Biochemist: The target is an isochorismatase-like domain-containing protein from the Terrabacteria group: MQPAILVIDMTNDFLTGKLRNDRALKTIEPIKDLVSRARKHSVPVIYVSDAHYSADHELTIWENHSMKGTWGGQITKELTPQVGDYSLEKRTYSAFFETGLDSLLRELNVDNLILTGVVTNICIQHSAADACLRGYEITVPTETTEALNDKDYKHALNYIKTMYGAKIVSSTELL

The starting nanobody, numbered sequentially along its chain, is: EVQLVESGGGLVQAGGSLRLSCVASGITLSGDDVAWYRQPPGNERDWVATIADDMIDYADSVKGRFTVSRDNAKNTLYLQMNSLEPEDTATYYCWDQDNNIWGQGTLVTVSS

The two are predicted to dock like this:
Amino acid sequence: MQPAILVIDMTNDFLTGKLRNDRALKTIEPIKDLVSRARKHSVPVIYVSDAHYSADHELTIWENHSMKGTWGGQITKELTPQVGDYSLEKRTYSAFFETGLDSLLRELNVDNLILTGVVTNICIQHSAADACLRGYEITVPTETTEALNDKDYKHALNYIKTMYGAKIVSSTELL
Amino acid sequence: EVQLVESGGGLVQAGGSLRLSCVASGITLSGDDVAWYRQPPGNERDWVATIADDMIDYADSVKGRFTVSRDNAKNTLYLQMNSLEPEDTATYYCWDQDNNIWGQGTLVTVSS
């Protein structure tokens, strides 16, 4: 069994920029600690983050955010990718949608995904769905993800657990 | 017409200072997330500074030398550039993120 850590949408616009969410700030340290342990154990760390064009349909639903080439689309300094990490760009919710993530995971012989980042009931949930449909085992460390409110957070974690068979655990139990 | 117009660029010697202005018309900058970017000759556009709500952030290369500010009464975004270096030579653009509007740019040339 070979895990990988996905770090999803930990960009400036989701933390301190246009779509800032103070709840999301609490995920930074748990993610930082987890990816540090992952690197020490040679577990792949894969960043997958929004990089929007102005033409993207999602921008008809949300404010302009994480636009390609802007500060808002940069991964937060506290989680700066390191040598050996992977970085992929996405243009919508799922980390799998037209990103090449699945082919990368197959080349790395990964069969277990540890999903971290934001937003729990949006990008995390959609990515979990796509992972499930592709046969990956899924783990969601509770401290490493957040939603805009407690109701959506709890509902999404329960949905991911029950519908996709995910393990919902503390990040301190991993690696 | 909705536009952002930068001004204040020019030729300055290293160690000098310039103040760039970005005047908005047709939109209100108050409450928007706004930023300065620059494009060095022959290179991609680089982030310089952002005002997002109560947060102001700077690229590491300009931190301590540049100051971004906003005057809501004048509907204007400013960039005070001190201790200029030749590496600061670029066309400077302002951006209103909420409306996704870019200015036309103002050229800053820093000679050694």

Structural biologist: All the structures and shifts in binding here come from computation, not measurement.

Biochemist: In the binder's CDR2, T50 rests against target W71. What does T50I do?

Structural biologist: It ranks better and becomes the reference. I50 still meets W71, and a larger, fully nonpolar side chain probably suits that ring better. Binder W47 also gains a hydrogen bond to target Q74, while binder D57 loses one to W71 in this model.

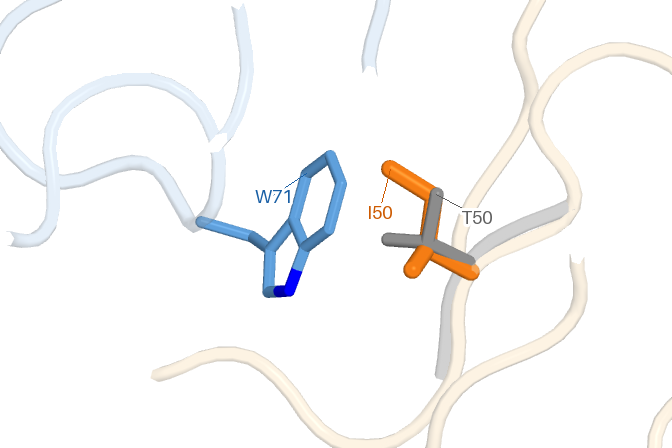
T50I beside target W71, with the old side chain in gray, the new one in orange and the target in blue. In every panel, a dashed line is a polar contact in that particular model; the description keeps to bonds found in a majority of the models.

Biochemist: D33 in CDR1 lies against target K18, forming a salt bridge and a hydrogen bond to its backbone, and sits near the target's like-charged D13. What about D33E?

Structural biologist: The modelled interaction gets stronger, so the change is kept. E33 gives up the salt bridge and packing with K18, but holds the backbone bond and reaches target W71, still near D13. Binder G31, A52 and Q97 gain contacts with target K18, G17 and N64, respectively. The extra length may let the loops settle more snugly.

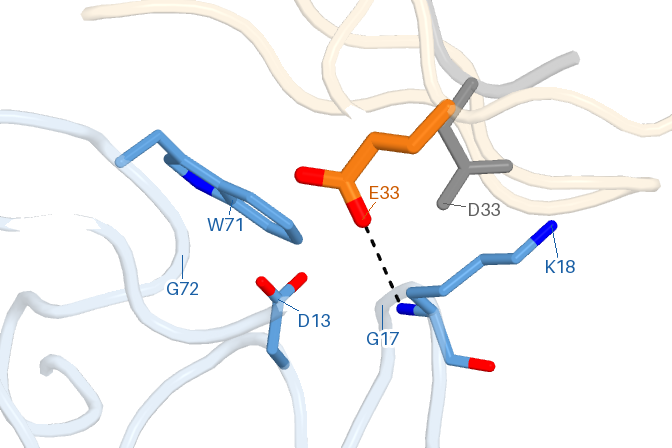
D33E with target D13, G17, K18, W71 and G72.

Biochemist: Q97 in CDR3 hydrogen-bonds to target D13 and N64 and nestles against N64 and M67. How does Q97E fare?

Structural biologist: It ranks about the same, and the reference stays. E97 keeps its own backbone bond and packing with N64, but loses the other contacts and puts a negative charge near D13. The contacts don't explain why this costs so little.

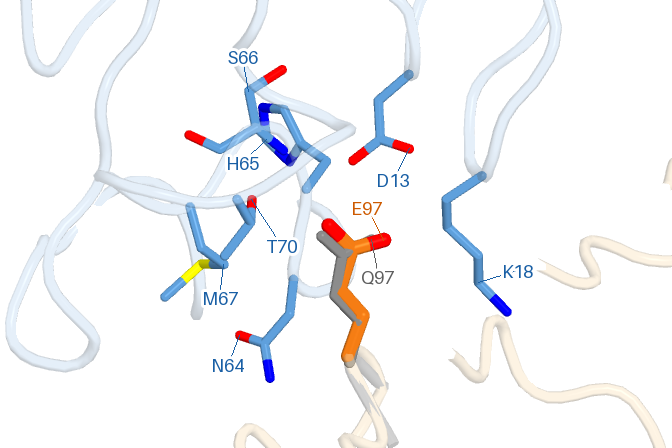
Q97E among target residues including D13, N64 and M67.

Biochemist: D57 in CDR2 both touches and hydrogen-bonds to target W71 in the reference. What happens with D57L?

Structural biologist: Predicted binding becomes far weaker. Leucine still touches the ring but cannot accept a hydrogen bond, and binder G31, E33 and A52 each lose a contact. This side of W71 seems to want a polar partner.

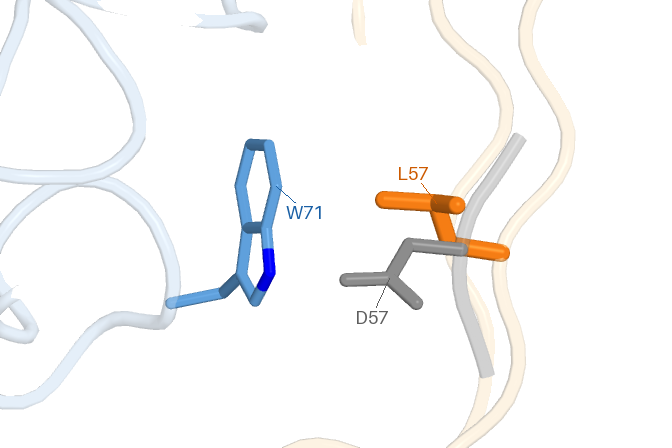
D57L next to target W71.

Biochemist: Back at binder Q97, with its contacts to target D13, N64 and M67, what does Q97K give?

Structural biologist: A far worse ranking. The nanobody binds the modelled target in a different orientation, with K97 forming a salt bridge to target E78 instead of pairing with D13. Lysine may fit the original site poorly despite its complementary charge.

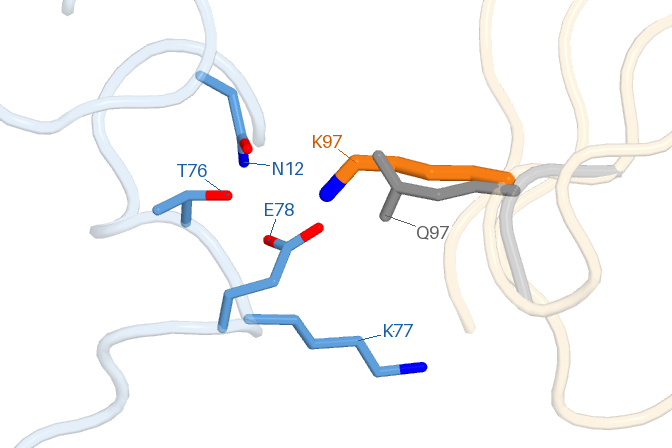
Q97K with target N12, T76, K77 and E78, the old binder overlaid on the new pose.

Biochemist: M55 in CDR2 leans on target W71. How about M55I?

Structural biologist: That is expected to hurt. I55 leaves W71 and only grazes target T16 and R20, while binder A52 shifts from target G17 to W71. The shorter, branched side chain probably lacks the reach.

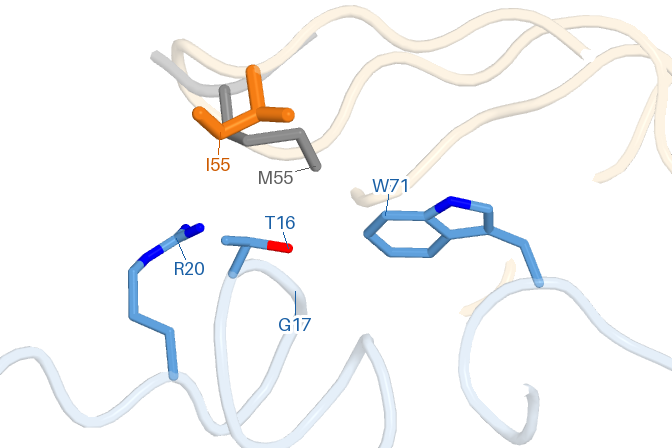
M55I with target T16, G17, R20 and W71.

Biochemist: Binder I50 sits against target W71. What comes of I50W?

Structural biologist: The variant ranks far worse. It has no reliable placement on the target, so there are no contacts to interpret. Tryptophan may be too bulky for a space that accepts threonine and isoleucine.

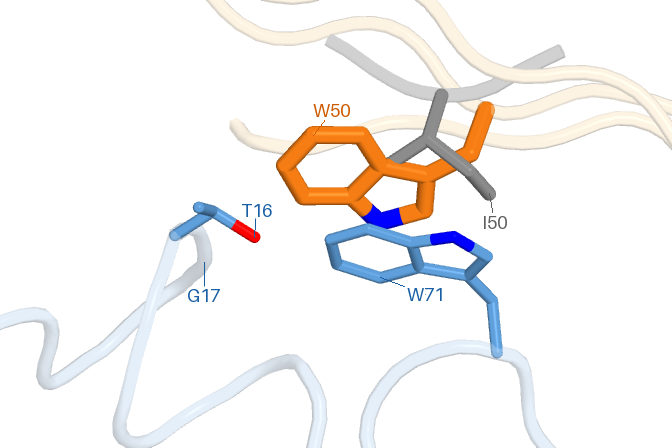
I50W with target T16, G17 and W71.

Biochemist: The backbone of binder G31 hydrogen-bonds to target K18, and binder D53 forms a salt bridge with target R20. What does G31L+D53E do?

Structural biologist: It greatly weakens the modelled interaction. L31 loses the bond and just brushes K18, whereas E53 keeps the bridge and binder D57 gains one with target K77. Replacing glycine may disturb the local backbone, but the two changes cannot be separated here.

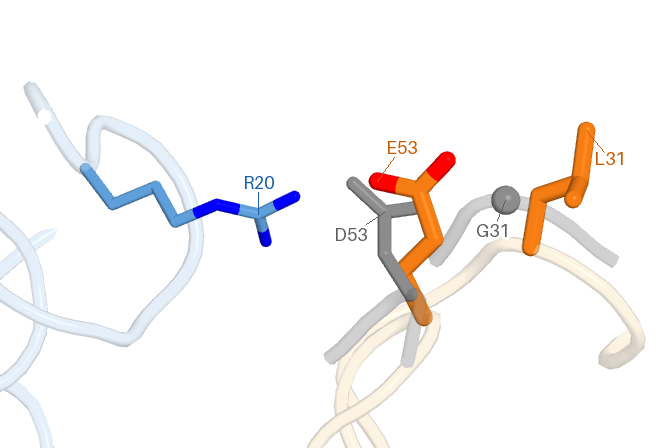
G31L+D53E, with target R20 drawn.

Biochemist: Binder D54 also pairs with target R20, while binder D57 touches and bonds to target W71. What about D54E+D57M?

Structural biologist: This pair ranks far below the reference. E54 has no stable contact, M57 hardly reaches W71, and binder M55 comes off that ring too. The result fits a need for the D57 hydrogen bond, as D57L suggests, though the lost salt bridge could also contribute.

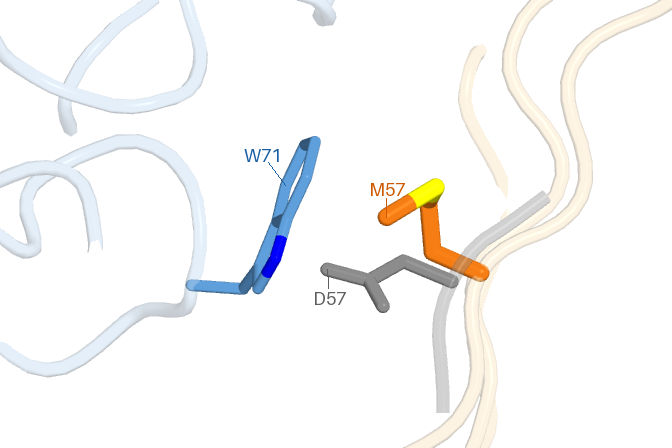
The D57M change beside target W71.

Biochemist: G31A+N99S changes the binder glycine bonded to target K18, and a CDR3 residue that only skims target N64. How does it compare?

Structural biologist: It ranks worse. A31 makes no lasting contact, and S99 still skims N64. Binder D32 picks up K18, but the losses include binder W95's contact with target M67 and binder Q97's bond to target D13. Both variants that replace G31 lose its bond and fall behind, which points to glycine, although neither isolates it.

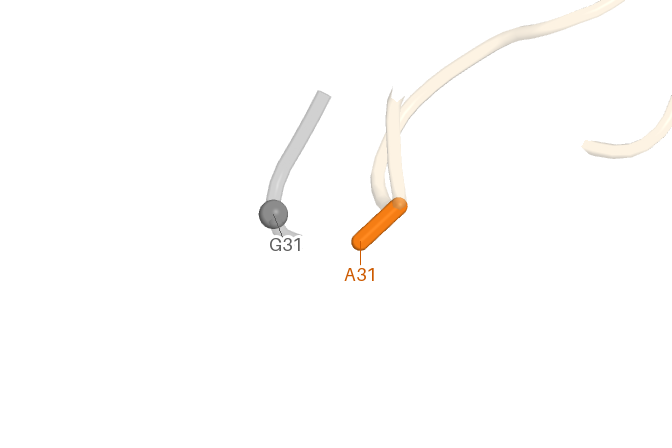
G31A, with no target residue near enough to be drawn.

Biochemist: And N99Q alone, at that same binder position on the fringe of target N64?

Structural biologist: Predicted binding is essentially unchanged, so the reference keeps N99. Glutamine makes the same glancing contact, which suggests this side chain contributes little.

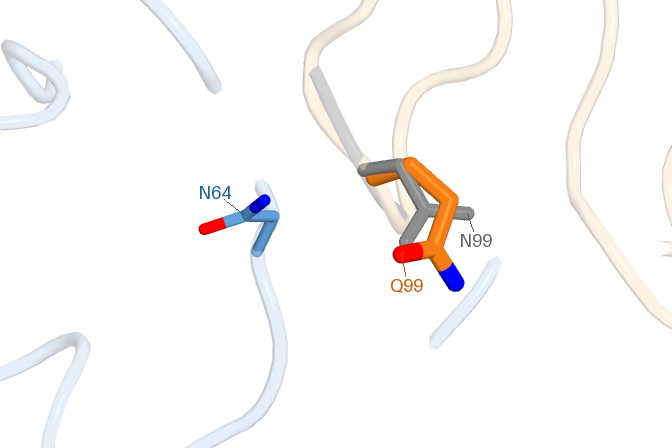
N99Q near target N64.

Biochemist: In CDR2, A52 touches target G17 and M55 touches target W71. What does A52Y+M55H do?

Structural biologist: The modelled interaction strengthens, and this variant becomes the reference. Y52 spans target G17 and K18. H55 keeps the W71 contact while also touching and hydrogen-bonding to target T16. The two rings probably cover more of this surface, though neither can be credited alone.

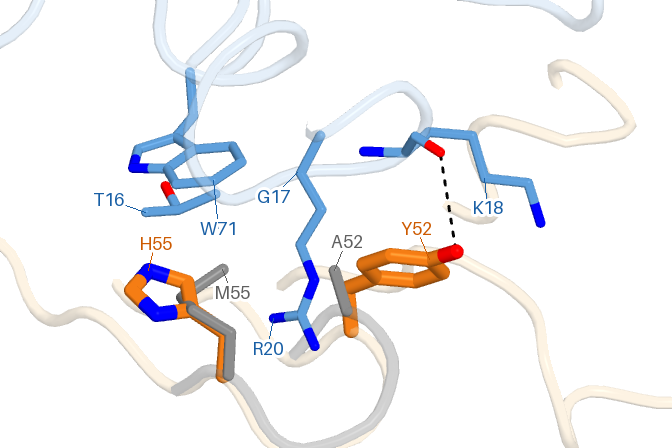
A52Y+M55H with target T16, G17, K18, R20 and W71.

Biochemist: D98 in CDR3 lies along target K18 in a salt bridge, near the target's acidic E63, and its backbone bonds to target N64. How does D98I fare?

Structural biologist: It is expected to hurt badly. Only the backbone bond survives. Binder G31 and Y52 also lose hold of K18, although binder D32 forms a new bridge to it. Pairing with K18 from position 98 apparently outweighs any repulsion from E63.

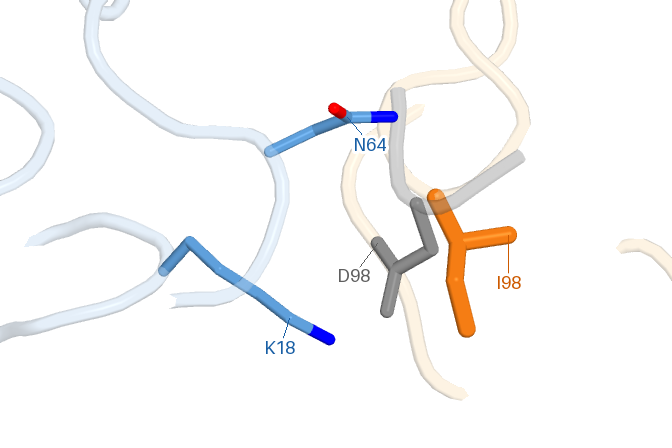
D98I with target K18 and N64.

Biochemist: Binder Y52 covers target G17 and K18. What happens with Y52P?

Structural biologist: The ranking drops sharply. P52 touches target G17 and W71 but not K18. Binder H55 loses its bond to target T16, and both it and binder D57 stop packing against W71. Proline may distort CDR2 and displace these neighbours.

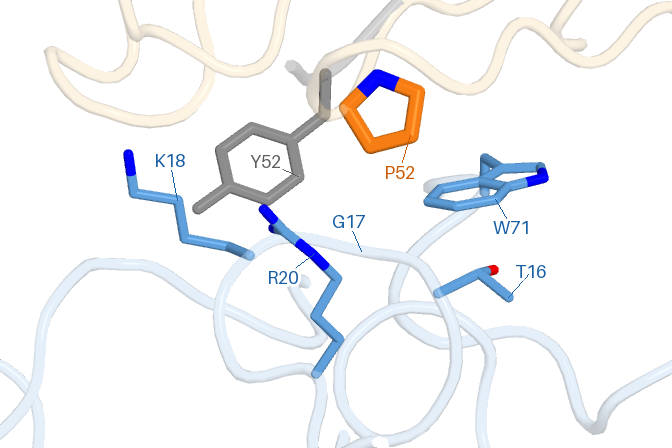
Y52P with target T16, G17, K18, R20 and W71.

Biochemist: Binder E33 bonds to the backbone of target K18 and touches target W71, near D13. Binder N100 lightly brushes target S54, N64 and M67. What about E33R+N100L?

Structural biologist: It ranks far worse, and no trustworthy bound arrangement emerges. Putting a longer, oppositely charged residue at 33 is a plausible cause, even with the target's acidic D13 nearby, but N100L could share the blame.

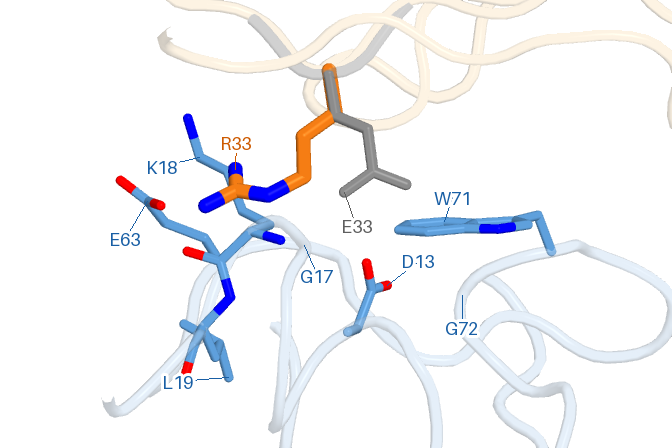
E33R overlaid on the earlier design's pose, with target residues including D13, K18, E63 and W71.

Biochemist: Which design comes out best overall?

Structural biologist: The one carrying D33E+T50I+A52Y+M55H, which ranks far better than the start and has a confidently predicted interface: EVQLVESGGGLVQAGGSLRLSCVASGITLSGDEVAWYRQPPGNERDWVAIIYDDHIDYADSVKGRFTVSRDNAKNTLYLQMNSLEPEDTATYYCWDQDNNIWGQGTLVTVSS

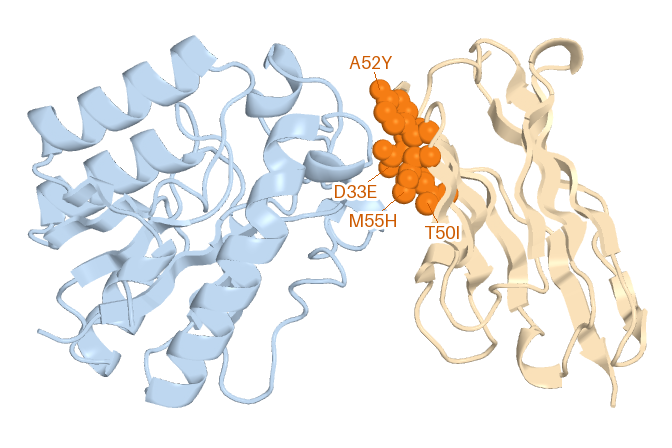
The whole final complex, with the target pale blue, the binder pale orange and side chains that differ from the start as orange spheres.

Biochemist: So what does this target want from a binder?

Structural biologist: The predictions favor surrounding target W71 with a mixture of nonpolar and polar groups. On the binder, that means framework W47, a medium-sized hydrophobe at 50, glutamate's reach at 33 and a hydrogen-bonding aspartate at 57, with Y37 bonding to W71's backbone. Tyrosine at 52 and histidine at 55, taken together, extend the patch over target T16, G17 and K18.

Around it, the favored design meets the target's basic residues with acids: binder D98 with K18, binder D53 and D54 with R20, and binder D60 with K77. Binder W95 covers target M67 and T70, and binder Q97 bonds to target D13 and N64. Binder Y37, W47, D60 and W95 are never varied, so their roles rest on modelled contacts alone. Glutamate is tolerated at binder position 97, as is glutamine at 99.

In the binder, the predictions argue against tryptophan at 50, proline at 52, isoleucine at 55, lysine at 97 and nonpolar replacements for D57 or D98. Less certainly, because the evidence comes from paired changes, they favor keeping glycine at 31 and avoiding arginine at 33.